# Tuning a minibinder against thioredoxin

A tyrosine on one of thioredoxin's helices sits at the heart of this site, with a hydrophobic patch on one side and an arginine and a lysine on the other. The 64-residue binder covers these with two helices, while its connecting loop runs across the neighboring surface.

Target: MYLKELLSLHQQAFKQKVVQAFAEKHSMTMEQVLKSQGVVIDHYIHRKYKGVERAVSEITEFKRPVILNIRRDPCGEAVCMICERDQSNIEKLQRIYRDRIVFYDLYDSSPEGALYHIIHQGKGEKLLPLIAVIHNGAVKKYWSGRPVEVEEYREYLDLLV

Starting binder: LRARAFRLADEYMDEYEEEMREERRRRGGYTVADDISDDNMDDIIESLSVMIPVYQKSYALLSQ

Here is the predicted structure of the unmutated complex.
Amino acid sequence: MYLKELLSLHQQAFKQKVVQAFAEKHSMTMEQVLKSQGVVIDHYIHRKYKGVERAVSEITEFKRPVILNIRRDPCGEAVCMICERDQSNIEKLQRIYRDRIVFYDLYDSSPEGALYHIIHQGKGEKLLPLIAVIHNGAVKKYWSGRPVEVEEYREYLDLLV
Amino acid sequence: LRARAFRLADEYMDEYEEEMREERRRRGGYTVADDISDDNMDDIIESLSVMIPVYQKSYALLSQ
Repeated sequence: MYLKELLSLHQQAFKQKVVQAFAEKHSMTMEQVLKSQGVVIDHYIHRKYKGVERAVSEITEFKRPVILNIRRDPCGEAVCMICERDQSNIEKLQRIYRDRIVFYDLYDSSPEGALYHIIHQGKGEKLLPLIAVIHNGAVKKYWSGRPVEVEEYREYLDLLV
Repeated sequence: LRARAFRLADEYMDEYEEEMREERRRRGGYTVADDISDDNMDDIIESLSVMIPVYQKSYALLSQ
């Protein structure tokens, strides 16, 4: 599915949840919330999606295949053992593919790291790293929260280069 | 007009939200990337409740 479509679906669903929760807290209907607060709510959502919208735009503009790698910020409290193990495999891919693939690296602490939620929609605890193979703005495959061998990455990448 | 009013309110809200992010960071497990996660809905609605009057006041001042 295309990143732009995933983003639009996520943003629409998120807005609906925000409007619903606001309506419940204030004893209003969703229609009443949209009429009275819709402009401010739209602006709130715009502010929150600005980073991920920029990242989606940048990734979609690349003509080469993209490896998106979202991992835990090493300065954080939690250690991501899988991120550390998988970094060696990602470095091997860099040596194999060099300029034929774009390596797009993000920390989960950045606004752009919200791409995790766009790709892995709404299921439980955040499982890092998230690695996605993206080409022409379409997510071809992603993995989250498990080690992936170089050969498994190459099954997808060799079809695109 | 609206873009100008929102710019002023955005500057005010940026400081508020950064302070709230620091508090959430000290609790652990939260990152700014999670602002669009519905796991944080109570925090989202609290922030929106603060934001609404700030933006309404800014918009009213500029429309006079």

The structures and binding effects described here are a prediction model's presumably sensible guesses, and none has been measured. Each variant is compared with the parent sequence, meaning the best design so far, and all swaps are in the binder.

## 1. V32A + Q56R

V32A + Q56R leaves predicted affinity about level. Shortening the loop's Val32 keeps the contact with target Pro111 but gives up Ser110, while binder residue 56 only grazes the target either way. Neither side chain seems critical, and the parent sequence stays.

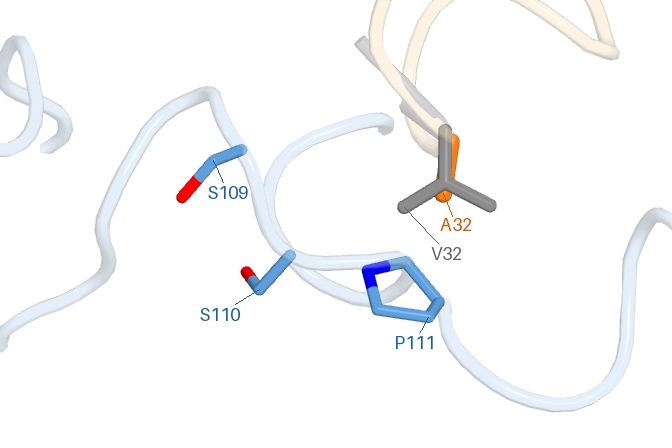
V32A beside target Ser109, Ser110 and Pro111, with the old side chain gray, the new one orange and target residues blue. Here and below, any dashes link polar atoms that lie close in one sampled model; only those that persist from model to model count as bonds in the text.

## 2. F6T + E17Y

With F6T + E17Y, predicted affinity falls. On the first helix, Thr6 keeps target His43 but loses Val39. Tyr17 rests against target Tyr44, at the price of the glutamate's salt bridges to Arg47 and Lys48. Either the lost packing or the lost charge could be responsible.

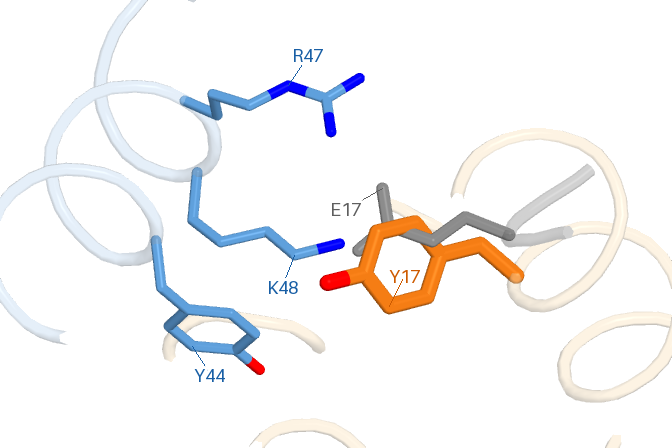
E17Y with target Tyr44, Arg47 and Lys48.

## 3. F6Q + L48M

F6Q + L48M ranks lower. Again, a polar residue at binder position 6 loses target Val39. On the second helix, Met48 keeps leucine's hydrophobic partners and adds target Val18, so the longer reach is either unhelpful or too little to compensate.

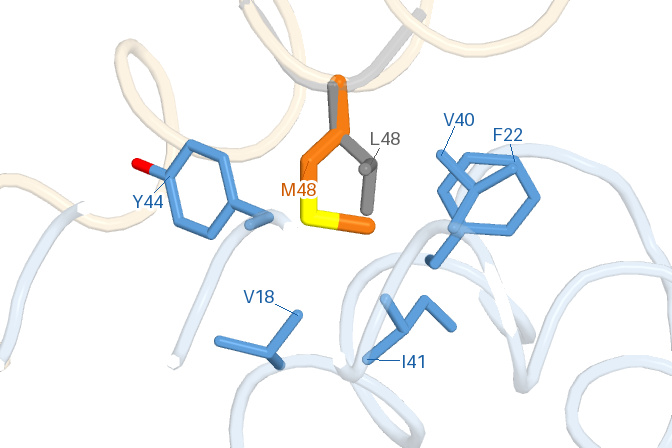
L48M among target Val18, Phe22, Ile41 and Tyr44.

## 4. I52Y + Q56H

Predicted affinity hardly moves for I52Y + Q56H, and neither swap is kept. Binder Tyr52 still lies against target Gln37 and Val40 but loses Phe22, while His56 merely brushes target Val40. This stretch of the second helix appears fairly tolerant.

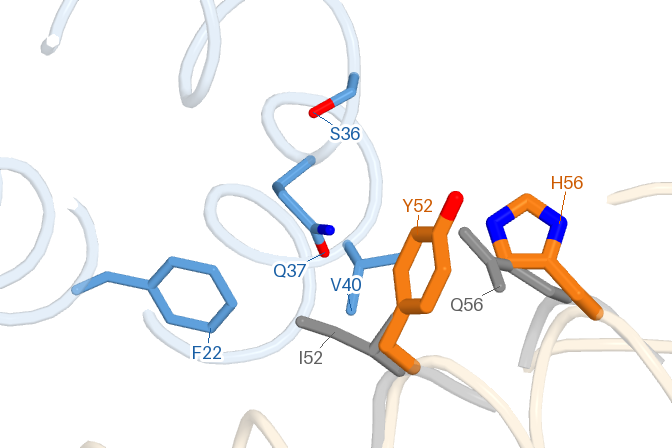
I52Y + Q56H near target Phe22, Gln37 and Val40.

## 5. I36M + S49E

Predicted affinity rises with I36M + S49E, which becomes the parent sequence. Binder Ser49 scarcely reaches the target, whereas glutamate forms a salt bridge with target Lys25 and a hydrogen bond with His26. In the loop, Met36 gains target Val52 but loses His10, His117 and Ile118. The new polar pairing is the likelier benefit, though the swaps are not tested separately.

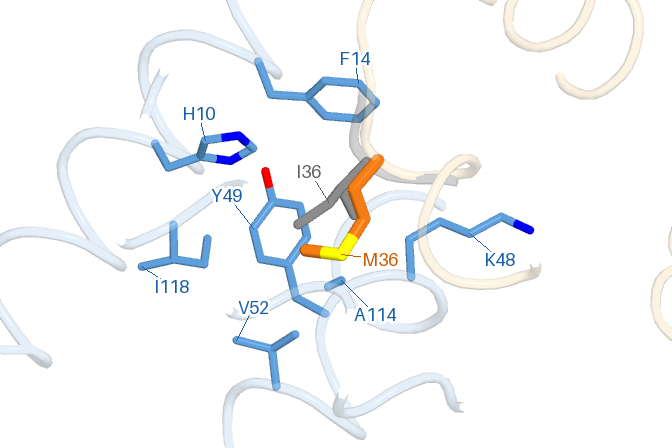
I36M amid target His10, Lys48, Tyr49, Val52 and Ala114.

## 6. M36L + M51F

M36L + M51F ranks about even, so the parent sequence is unchanged. Binder Leu36 trades target Val52 for Phe14, and Phe51 meets the same target residues as methionine: Val40, His43 and Tyr44. Both positions seem to accept more than one hydrophobic shape.

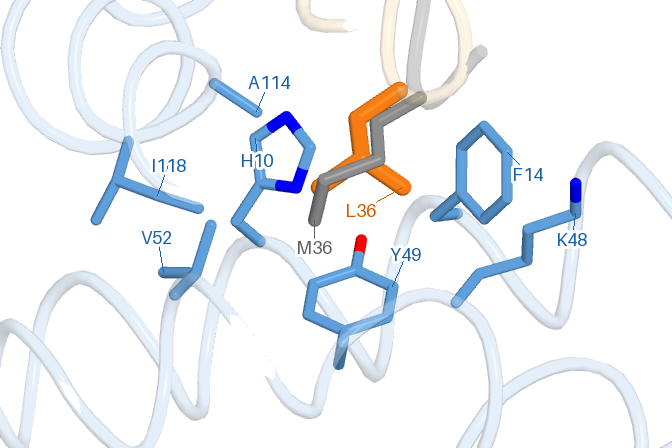
M36L with target Phe14, Lys48, Tyr49, Val52 and Ala114.

## 7. D35E + S58N

D35E + S58N ranks higher and is carried forward. Binder residue 35 keeps its salt bridge to target Lys48, and residue 58 has no lasting contact before or after. The longer acid may let the loop settle, since binder Val32 gains target Ser109 and Ser110, but the swapped residues' own contacts don't explain the gain.

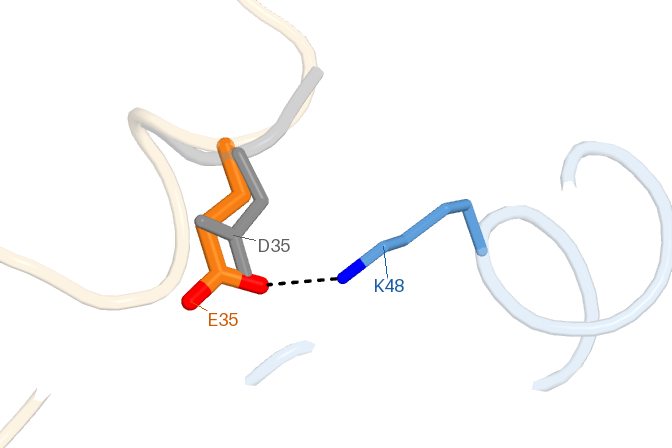
D35E beside target Lys48.

## 8. S37L + L48M

Predicted affinity falls sharply with S37L + L48M. The loop's Leu37 now leans on target His117, and Met48 again adds target Val18. Meanwhile, binder Phe6 and Asp10 lose packing against target Val40, His43 and Arg47, suggesting that the new side chains shift the first helix.

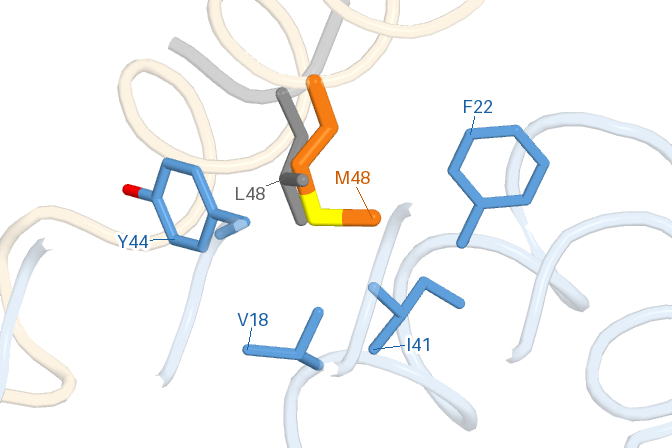
L48M facing target Val18, Phe22, Ile41 and Tyr44.

## 9. S37Y + L48Y

S37Y + L48Y ranks far lower. The binder cannot be placed reliably, so there are no new contacts to interpret. In the parent sequence, Leu48 nestles among target Phe22, Ile41 and Tyr44, where a large ring with a hydroxyl may not fit.

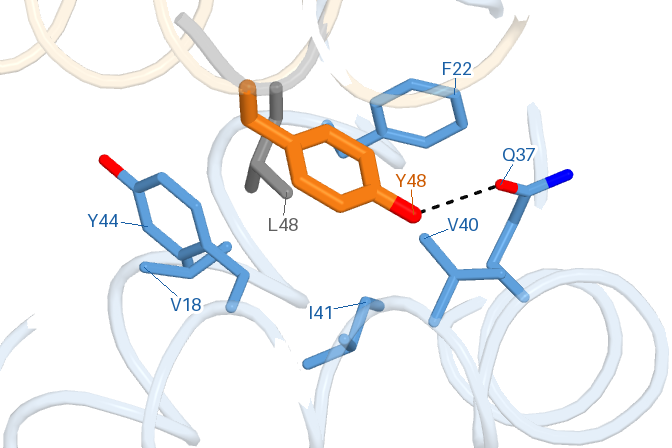
L48Y with target Phe22, Val40, Ile41 and Tyr44.

## 10. M13Y + A33I

For M13Y + A33I, predicted affinity is much lower. Binder Tyr13 gains packing against target Arg47. In the loop, Ile33 reaches target Tyr116 and His117 but leaves Ala114, and binder Thr31 loses its hydrogen bond to the backbone of target Asp108. The branched side chain may pry up a close-fitting loop.

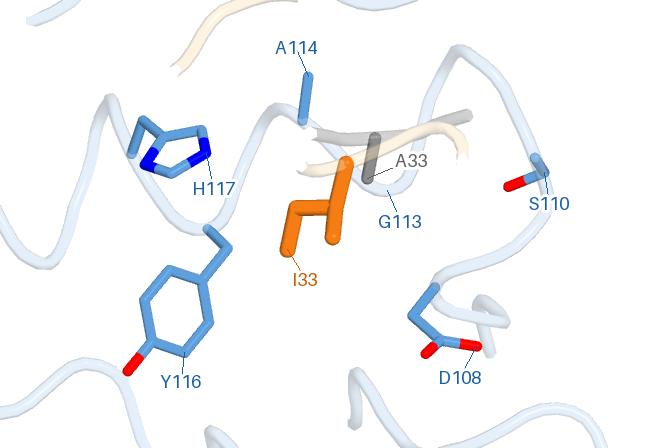
A33I near target Asp108, Gly113, Ala114, Tyr116 and His117.

## 11. M36I + P53R

Predicted affinity is higher with M36I + P53R, the new parent sequence. The restored Ile36 exchanges target Val52 for His117, and binder Ser47 and the Ile44 backbone gain hydrogen bonds to target Tyr44. Binder Arg53 has no consistent partner, but removing a proline plausibly steadies the second helix. Either swap could contribute.

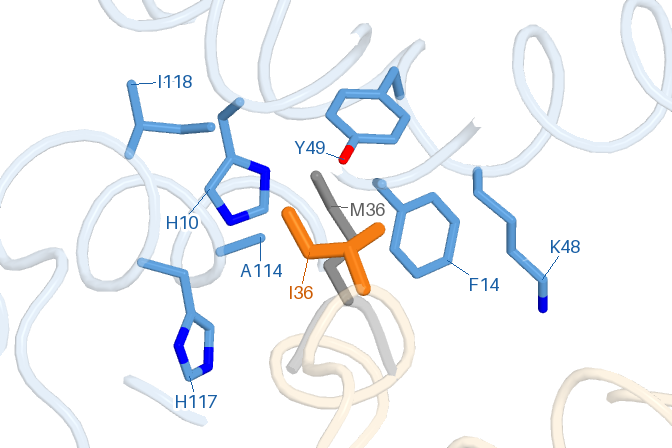
M36I among target His10, Lys48, Tyr49, Ala114 and His117.

## 12. A33I + D38Q

A33I + D38Q ranks lower. Binder Ile33 touches more of the target than alanine does, yet Thr31 again loses its hydrogen bond to target Asp108. Neutral Gln38 also forfeits the salt bridges to target Lys17 and Lys123, so crowding and lost charge are both plausible causes.

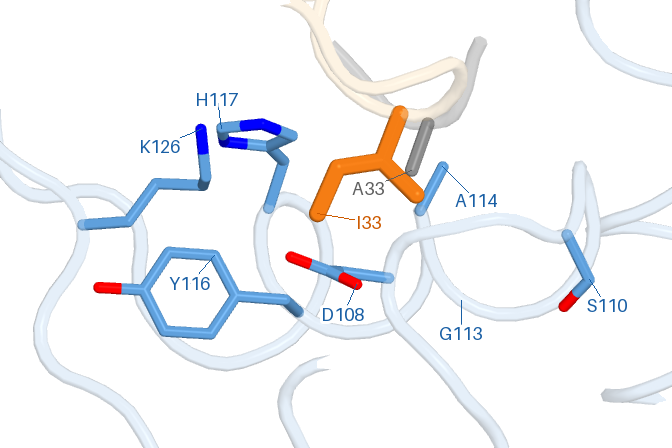
A33I beside target Asp108, Gly113, Ala114, His117 and Lys126.

## 13. D14E + S37Y

Predicted affinity falls with D14E + S37Y. Despite keeping its charge, binder Glu14 loses the salt bridge to target Arg47, so length appears to matter here. Tyr37 gains packing against target His117 and a hydrogen bond to the Gly124 backbone, without rescuing the variant.

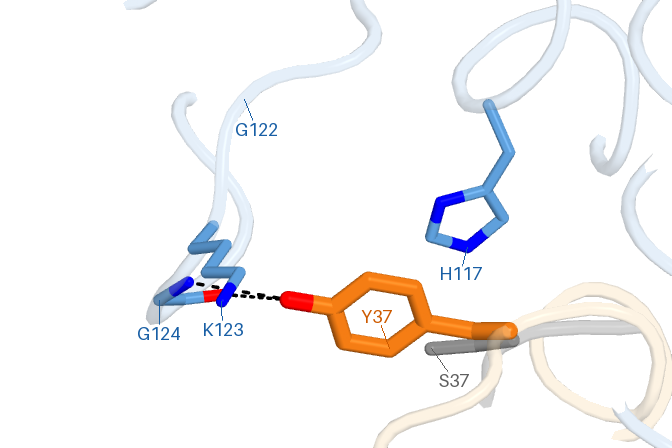
S37Y near target His117, Lys123 and Gly124.

## 14. D39H + Y55V

With D39H + Y55V, predicted affinity is lower. Binder Tyr55 rests on target Val40, which the shorter valine hardly reaches. In the loop, His39 gives up a faint contact with target Gly124 and removes a negative charge near a lysine-rich surface. Both losses may count.

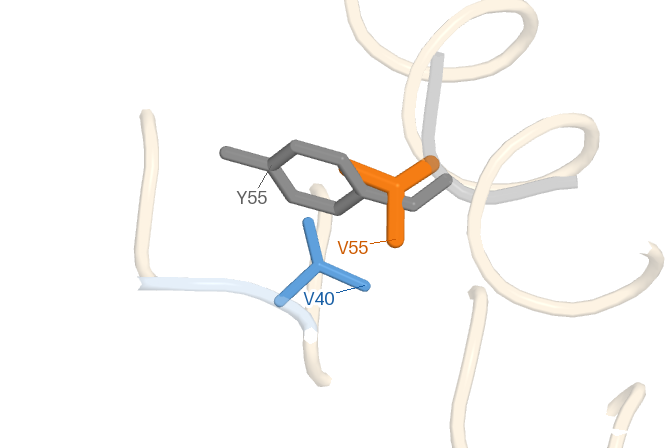
Y55V opposite target Val40.

## 15. M13Y + I36M

M13Y + I36M ranks far lower. Binder Met36 gains target Val52 but loses His10 and His117. Tyr13 again presses against target Arg47, and binder Glu17 loses its salt bridge to target Lys48. Since methionine is tolerated in earlier parent sequences and both Tyr13 variants fare badly, the tyrosine is the stronger suspect.

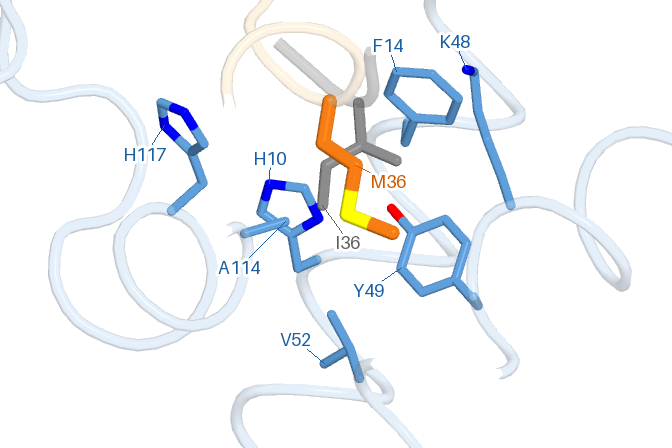
I36M with target His10, Lys48, Tyr49, Val52 and His117.

## 16. F6D + M41A

Predicted affinity falls steeply for F6D + M41A. Binder Asp6 loses target Val39 and Val40, while Ala41 is too short for methionine's contacts with target Lys17, Val18 and Ala21. Stripping hydrophobic packing from both helices probably explains the size of the drop.

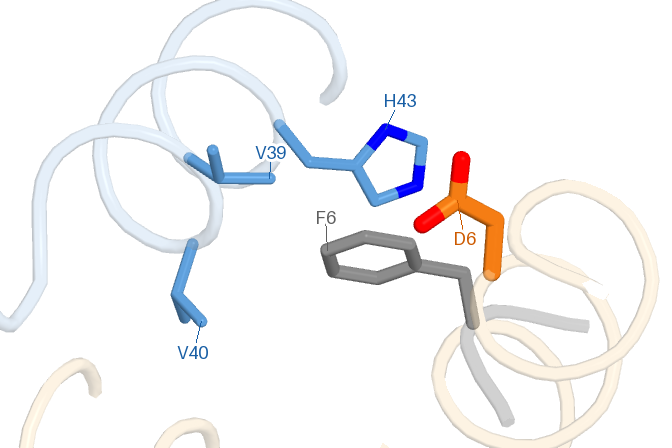
F6D beside target Val39, Val40 and His43.

## 17. D10P + I45F

D10P + I45F has a much lower predicted affinity. Proline removes the hydrogen bond to target His43 and the salt bridge to Arg47, and may distort the first helix. Binder Phe45 trades target Val18 for Lys25, while binder Glu49 loses its packing against target Lys25 and His26, perhaps crowded by the ring.

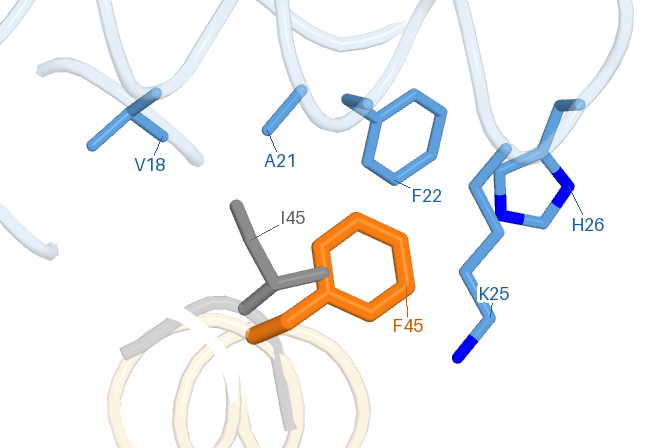
I45F among target Val18, Ala21, Phe22, Lys25 and His26.

## 18. S37T + D38M

S37T + D38M ranks lower. Binder Thr37 meets target His117, and Met38 spreads over target His10, Ala13, Phe14 and Lys17. The salt bridges to target Lys17 and Lys123 disappear, however, and the extra packing apparently cannot replace them.

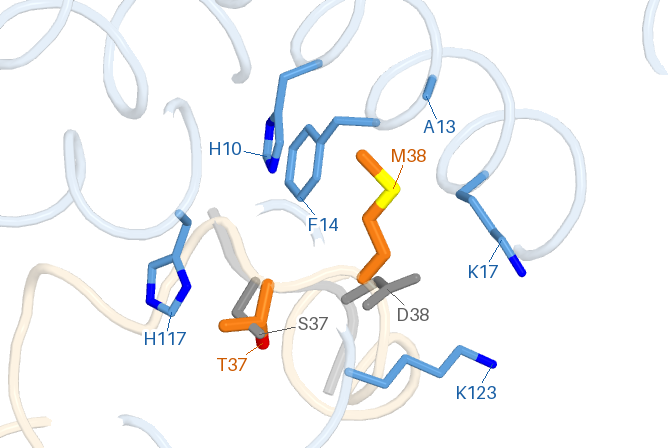
S37T + D38M near target His10, Phe14, Lys17, His117 and Lys123.

## What the target wants

The best design is variant 11, which carries D35E + S49E + P53R + S58N relative to the start. Its predicted affinity is far higher than the starting binder's, and its interface is modelled with confidence.

Final binder: LRARAFRLADEYMDEYEEEMREERRRRGGYTVADEISDDNMDDIIESLEVMIRVYQKNYALLSQ

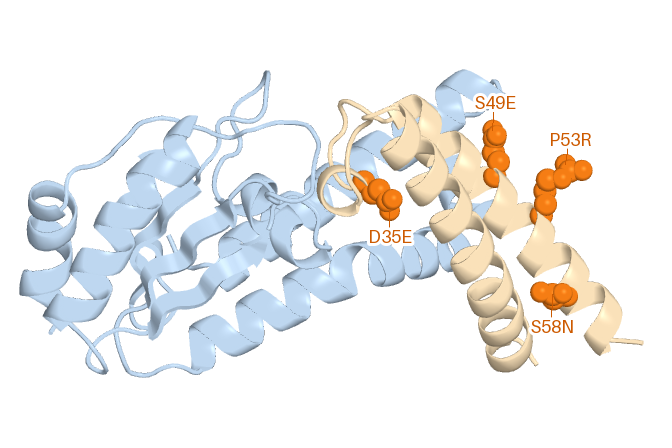
The final complex, with the target pale blue, the binder pale orange and side chains that differ from the start as orange spheres.

Because the swaps come in pairs, preferences at single positions are inferences. The predictions favor a hydrophobic face: binder Met41, Ile44, Ile45 and Leu48 cover the patch around target Val18, Phe22 and Tyr44, while the binder's aromatic Phe6 and Tyr55 sit by target Val40. In the loop, hydrophobic Ile36 fits between target Tyr49 and Ala114.

Around this core, they favor acids facing the target's basic residues. Binder Asp10, Asp14, Glu17 and Glu35 pair with target Arg47 or Lys48, Asp38 with target Lys17 and Lys123, and Glu49 with target Lys25. Small side chains at binder positions 33 and 37 also appear preferable, as does a second helix without proline.

The predictions argue against polar replacements for binder Phe6, trimming Met41 or Tyr55, proline at 10, tyrosine at 13, longer or bulkier residues at 45 and 48, and giving up a salt bridge for extra packing.